Minibinder designs against ATP phosphoribosyltransferase

The target is ATP phosphoribosyltransferase from Actinomycetota.

Target sequence: MLIMGDPLAKDTCSTESQQQSNHPTSRLKIAVPKGALYPQSVELLAKAGLDVRGLDDPGRQLVFYNEGVEFYIVRPTDVPVFVSYGGVDCAICGKDTLVEAALEVVELVDLGFGACRFVVAEPAQSTGAAEDAYRRLGILRIATKYPHITKKYYDREGVQVEIVKMHGNIELAPLCGMAERIVDITATGTTLRENNLVIVDEVLQSTARFIGNPASVRIDARVRELAEELAIWA

Starting binder sequence: GVEDLLAALNSTGDEAKEIKLLKEIRDAIKAGAKLDPDLREEIQLDLDDARDEGRYFKENPKGYKAAVDDAEKALN

Backbone model:
Amino acid sequence: MLIMGDPLAKDTCSTESQQQSNHPTSRLKIAVPKGALYPQSVELLAKAGLDVRGLDDPGRQLVFYNEGVEFYIVRPTDVPVFVSYGGVDCAICGKDTLVEAALEVVELVDLGFGACRFVVAEPAQSTGAAEDAYRRLGILRIATKYPHITKKYYDREGVQVEIVKMHGNIELAPLCGMAERIVDITATGTTLRENNLVIVDEVLQSTARFIGNPASVRIDARVRELAEELAIWA
Amino acid sequence: GVEDLLAALNSTGDEAKEIKLLKEIRDAIKAGAKLDPDLREEIQLDLDDARDEGRYFKENPKGYKAAVDDAEKALN
């Protein structure tokens, strides 16, 4: 479905002769994540020279037709879908969200904000028990909310795992005998320590990334130009 | 209304402000806001997103989780 009611879109098309070669005459479409990453995403896009009018106080508005650019305010978990399926040309998205979605996008810039990390943890009093279980059984049980991140990590490490997918409270799984280890996100490690868990490995460091639709990255020079500008301010 | 509180929640990104907004959402629900099925679903989806985003907050992560949990409890 095409959105055809935007006067600025029509003006942009009618002034097409003023744009440089290799640029489409339409607006560049950018998805911006709702939530924790939103303010710094908007700040960086503004520093990169984009017309971000209205994004500082968007209210209930989800689409902004600004000069040269369309912004779409989307749920973080949907950002890779919008990019991969060509609903937008580019976007800002957490690295963890990209890995868990496992969709085809081009990662262009590490923006350096929104840091979090994924770790492997185990009960403090059970040092060596996971290695013993793996040696005996040939498989390690991992409780996690993030099966794709976890599977990708252990495939790289060459370790056979059984993933016990949970929606929350995964710290309880080793205590209840459901798994030998967990993979979870941590900021400071405090929740892990309060549950008598110790970190035994780091799986992934996640920051916000600038990503692009594969076709748009190849065809629309503005995507790579924006990536270069964002890299300066990141 | 509740819809305006949800919109603010989605664009603020500040830990303390989000905790305040989540409490305002909880209070609006407890005060008898009329929630048709579509609005109930919208609130639940936004609370799910807030729960996931809360792991980025370092100052009071337990307080943030509690605010999300309390709003969800009021909804259900």

Every structure and outcome here is a model prediction rather than an experimental measurement.

The first design makes the edit S11T in helix 1 of the binder, where serine rests against target Y38 and P58. The predicted verdict is that the change stabilizes binding. Threonine keeps both contacts, while binder A7 loses its contact with target G59. The added methyl group probably fills the space beside the tyrosine and proline rings more fully. This design becomes the template, the best design so far, on which the next edit is made.

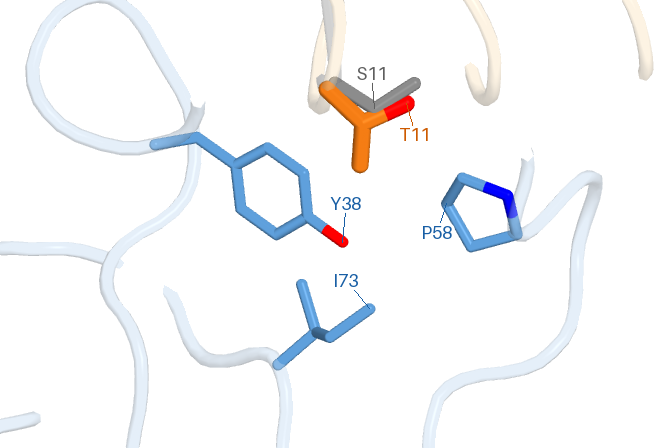
S11T beside target Y38, P58 and I73, with the old side chain in gray, the new one in orange and target residues in blue. Dashes in these pictures mark polar contacts in a single prediction; a bond that most other predictions lack is treated as absent in the text.

N60D adds a negative charge at a binder loop position that has no consistent contact with the target. The sequence containing N60D is predicted to bind about as tightly as the template. Aspartate finds no lasting partner either, which likely explains why the charge matters so little. The edit is not kept.

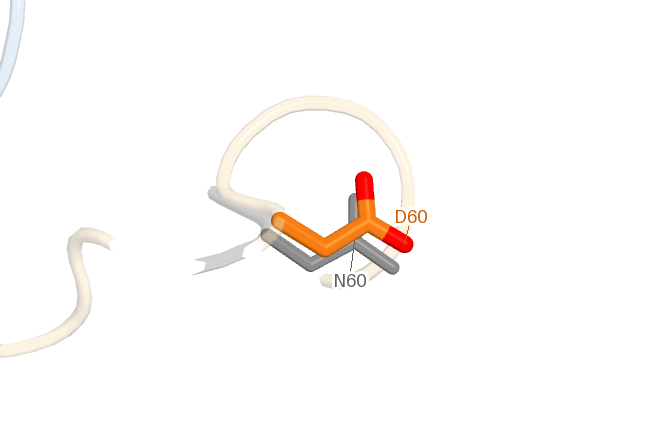
N60D, with no target residue near enough to be drawn.

E15N removes a charge in binder helix 2, from a glutamate that does not reliably touch the target. When you put E15N into the binder, predicted affinity falls sharply. Asparagine makes no stable target contact either. Elsewhere, binder Y56 gains a hydrogen bond to target D96, and binder F57 comes away from target A36. These shifts do not clearly explain so large a loss, though E15 may help hold the binder in its binding shape. The template keeps E15.

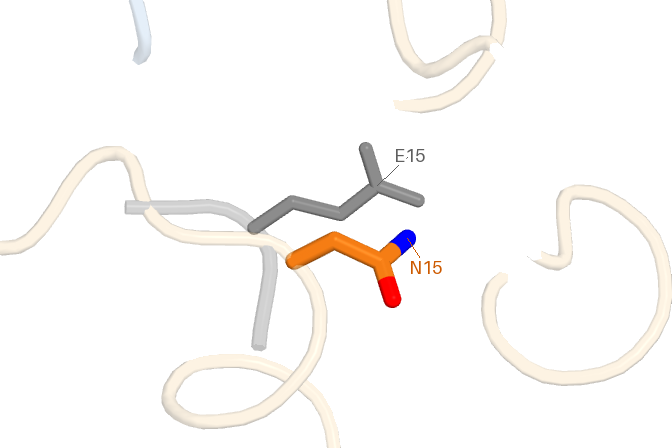
E15N, at a position with no target residue in drawing range.

E53R reverses a charge in binder helix 3, where glutamate lies against target G35 and A36 and hydrogen bonds to the A36 backbone. In the predictions, E53R appears to compromise binding severely. Arginine retains only the G35 contact, and its neighbours rearrange. Binder R55 trades its salt bridge with target D96 for one with D184 and leaves target C116, binder Y56 leaves target A36, and binder L45 and D46 pick up contacts with target R75. A carboxylate can accept a hydrogen bond from a backbone NH and an arginine side chain cannot, so the edit probably removes an anchor for this helix. It is dropped.

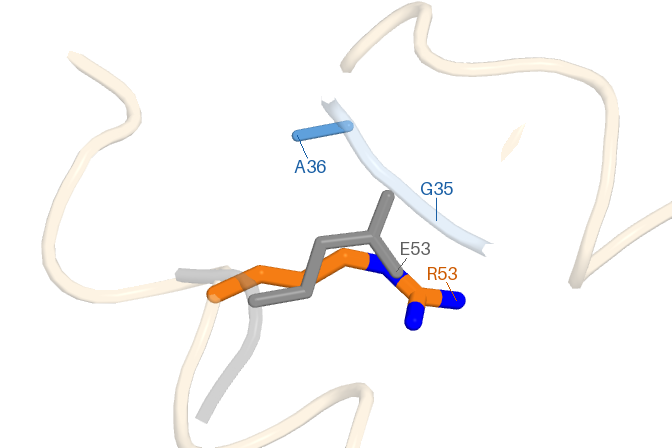
E53R next to target G35 and A36.

N10L changes a helix 1 asparagine of the binder that sits against target K34 and shares a backbone-to-backbone hydrogen bond with target G35. The change is computed to destabilize binding. Leucine preserves both interactions, so the contacts leave the loss unexplained. A small polar amide may suit the surroundings of the charged lysine better than a hydrophobic group does. N10 stays in the template.

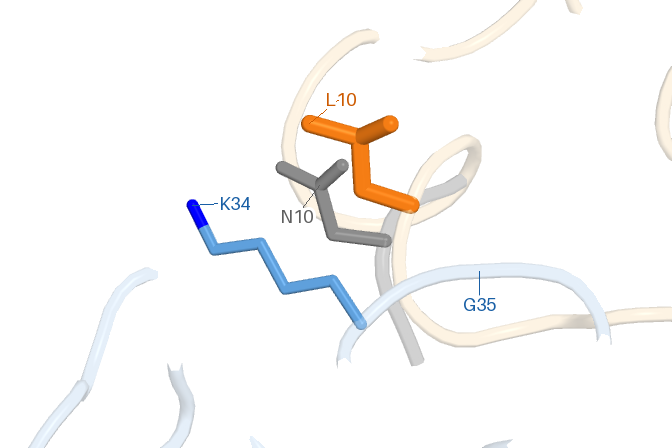
N10L alongside target K34 and G35.

E18R reverses a charge in binder helix 2, at a residue that only grazes target G35 and A36. The sequence containing E18R is predicted to bind the target more tightly. Arginine remains at the same margin, while binder E3 gains a salt bridge with target R60 and binder F57 loses contact with target A36. No new contact by R18 accounts for the gain, which may come from a shift in charge balance or in how the binder sits. The template is now S11T/E18R.

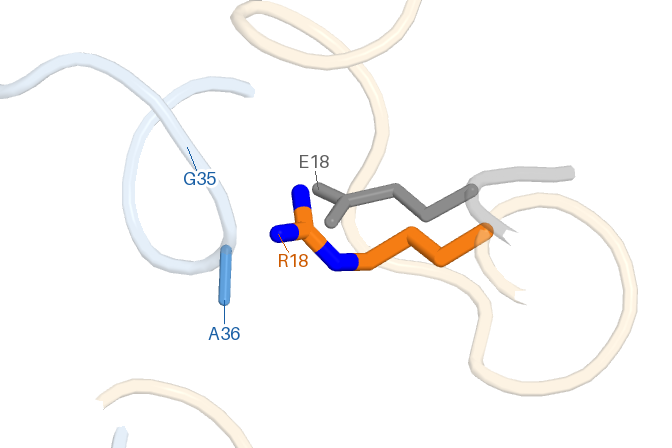
E18R near target G35 and A36.

E53D shortens the binder glutamate that touches target G35 and A36 and hydrogen bonds to the A36 backbone. When you put E53D into the binder, modelled affinity rises. Aspartate gives up the G35 contact but keeps both the A36 contact and the hydrogen bond. With one methylene fewer, it probably presents the same acceptor with less flexibility to lose on binding. That reading also fits E53R, which removes the acceptor altogether. The template becomes S11T/E18R/E53D.

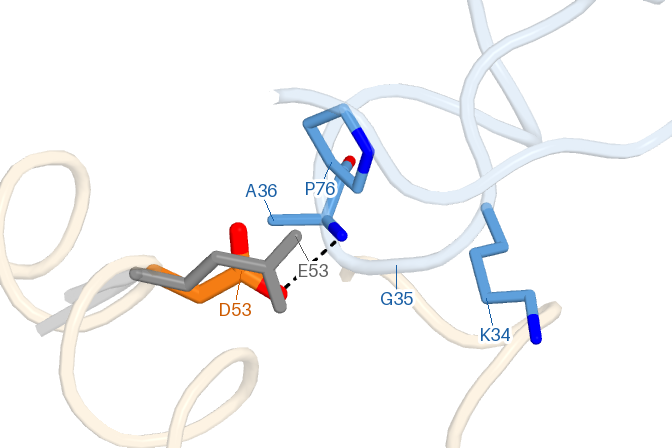
E53D among target K34, G35, A36 and P76.

K62Q neutralizes a lysine in binder helix 4 that forms a salt bridge with target E194. In the model, K62Q appears to be neutral for binding. Glutamine hydrogen bonds to the same glutamate, so either one polar contact stands in for the other or the pairing contributes little. The template is unchanged.

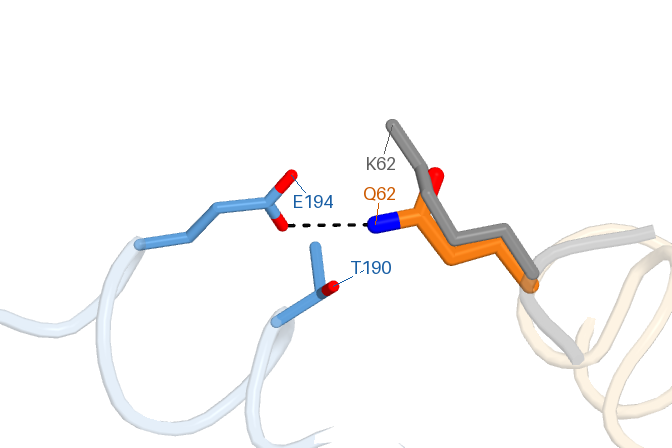
K62Q with target T190 and E194.

G13F puts an aromatic ring on a binder loop glycine that lightly brushes target A36 and P39. The predicted verdict is that this destabilizes binding. Phenylalanine does settle against both target residues, so added contact is not enough to improve a design. The bulky ring may crowd this edge of the interface or strain the loop. The edit is set aside.

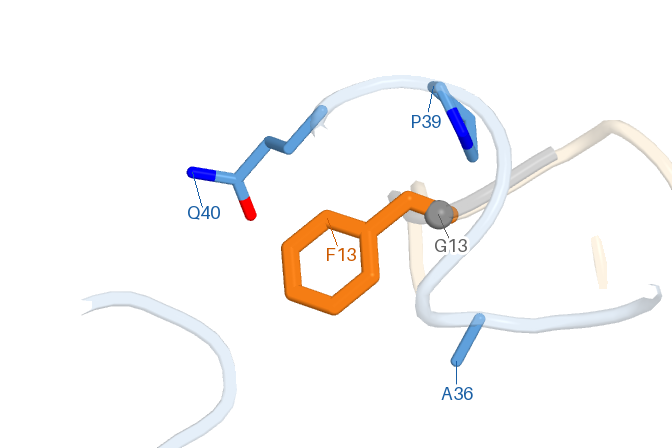
G13F beside target A36, P39 and Q40.

E3K reverses the charge of a glutamate in binder helix 1 that lies along target R60 and forms a salt bridge with it. The sequence containing E3K is expected to bind with about the same tightness as the template. Lysine loses the salt bridge but still lies along R60, which suggests that the charge pair adds little, perhaps because water screens it. The template keeps E3.

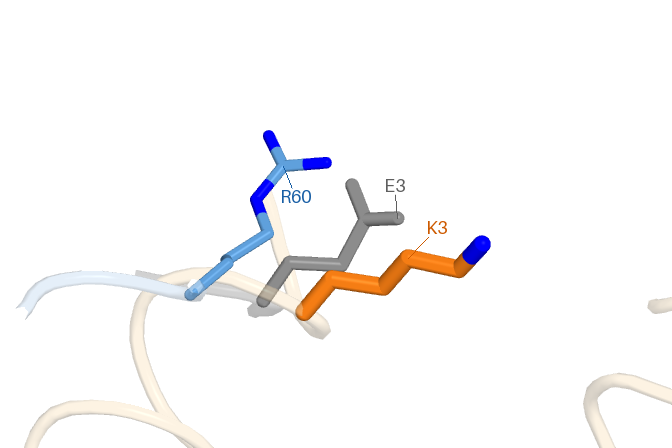
E3K next to target R60.

E3L replaces the same binder glutamate, the salt bridge partner of target R60, with a hydrophobic residue. When you put E3L into the binder, predicted affinity holds. Leucine rests against R60 without any charge pairing. Acidic, basic and nonpolar side chains fare alike here, possibly because each offers a stretch of hydrocarbon to the arginine. The edit is not carried forward.

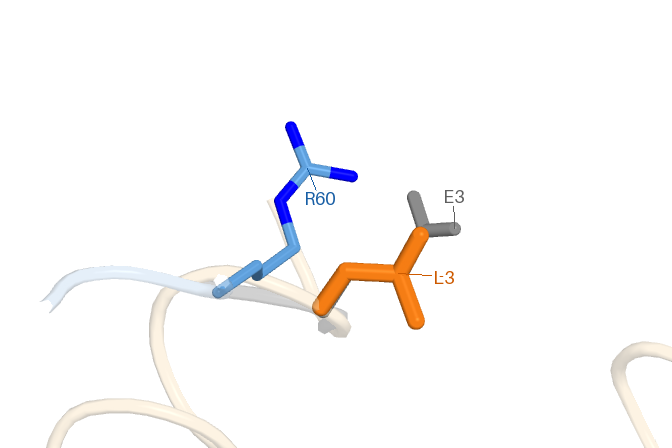
E3L next to target R60.

K62E places an acid where the binder lysine pairs with target E194. The change is computed to be neutral for binding. The salt bridge is gone and two negative charges now sit close together, with no evident cost. Taken with K62Q, this suggests that the pairing with E194 carries little of the interface. The template retains K62.

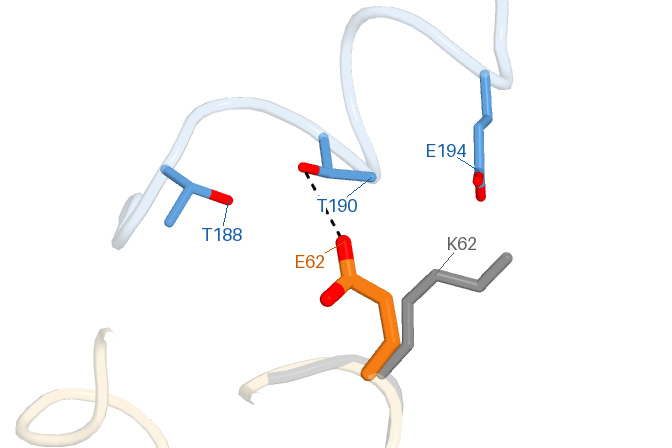
K62E with target T188, T190 and E194.

Y56F removes the hydroxyl from a tyrosine in binder helix 3 that nestles against target A36, L37, G114 and C116. The sequence containing Y56F is predicted to bind about as tightly as the template. Phenylalanine touches the same residues, so the ring probably supplies what this largely nonpolar patch needs. Y56 stays.

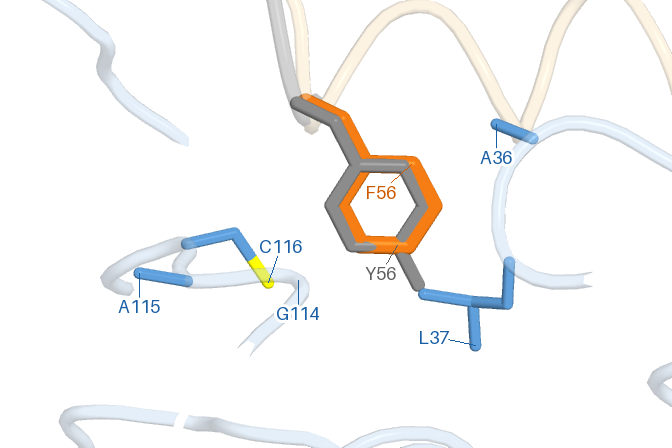
Y56F among target A36, L37, G114, A115 and C116.

L45A trims a leucine in binder helix 3 that makes only glancing contact with target R75. With L45A in the binder, modelled affinity holds steady. Alanine is similarly peripheral to R75, so the larger side chain seems to add little to the interface. The template keeps L45.

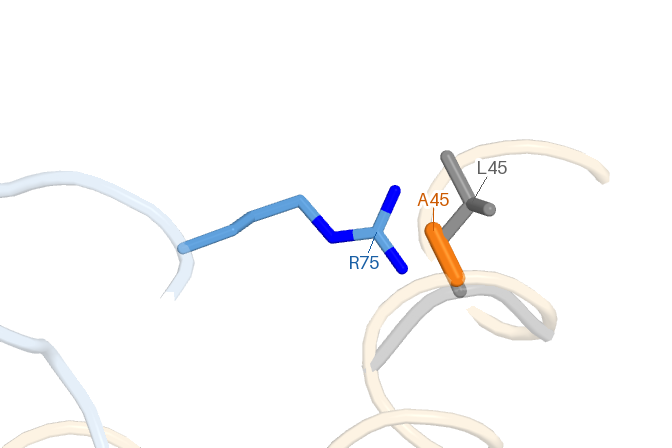
L45A near target R75.

G13D gives a short acidic side chain to the binder loop glycine at the fringe of target A36 and P39. In the predictions, G13D appears to be neutral. Aspartate makes fuller contact with both residues, as phenylalanine does, but without the penalty. Glycine is therefore probably not essential, and the trouble with G13F more likely lies in the size or character of the ring. The edit is not adopted.

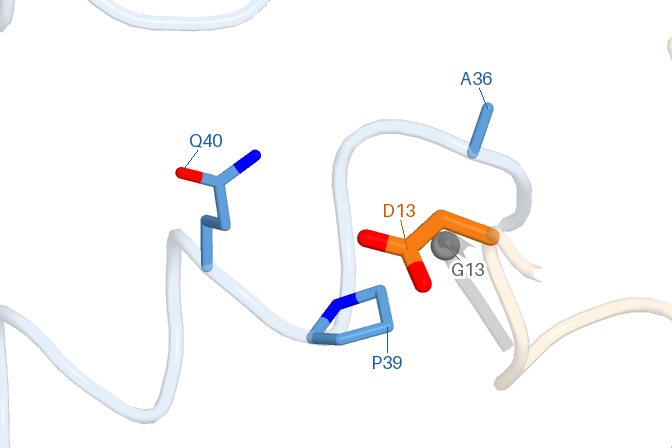
G13D beside target A36, P39 and Q40.

N10Y swaps in an aromatic residue for the binder asparagine that touches target K34 and bonds through its backbone to target G35. The predicted verdict is that the change destabilizes binding. Tyrosine keeps both interactions, and binder D53 gains a contact with target G35, so the contacts again offer no clear cause. Since leucine also does worse, the position seems to prefer a compact polar side chain to a larger, more hydrophobic one. The edit is dropped.

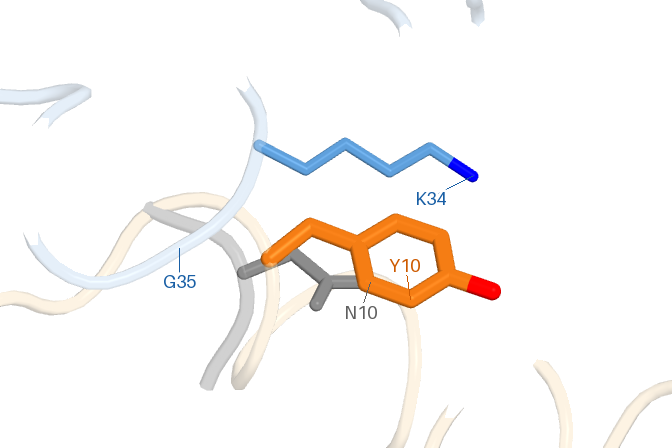
N10Y alongside target K34 and G35.

The best design overall is S11T/E18R/E53D. It is predicted to bind far better than the starting design, and its interface is modelled with confidence.

Final binder sequence: GVEDLLAALNTTGDEAKRIKLLKEIRDAIKAGAKLDPDLREEIQLDLDDARDDGRYFKENPKGYKAAVDDAEKALN

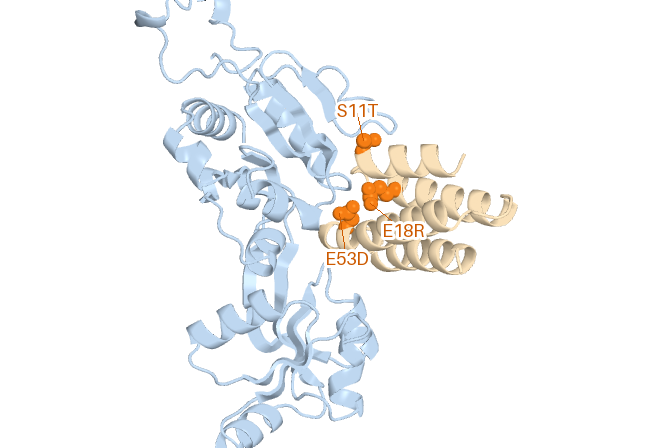
The final complex, with the target in pale blue, the binder in pale orange and the side chains changed by S11T/E18R/E53D as orange spheres.

The predictions favor a binder that holds the target's K34 to A36 loop through backbone hydrogen bonds, using helices 1 and 3. In helix 1, binder position 10 bonds through its own backbone to target G35 and does better as asparagine than as leucine or tyrosine. Position 11 does better as threonine than as serine against target Y38 and P58. In helix 3, position 53 wants a short acceptor for the target A36 backbone, with aspartate the best of those tried. Position 56 is served about equally by tyrosine and phenylalanine against target A36, L37, G114 and C116. The best design also has salt bridges from binder D49 to target R75 and from binder R55 to target D96, although no edit tests them directly.

Outside that core, the predictions favor arginine over glutamate at binder position 18 and strongly favor glutamate over asparagine at 15, despite little or no target contact at either. Binder positions 3 and 62 tolerate even charge reversal, and positions 45 and 60 accept the edits tried. The things to avoid are arginine at 53, asparagine at 15, larger hydrophobic side chains at 10 and a bulky ring at 13.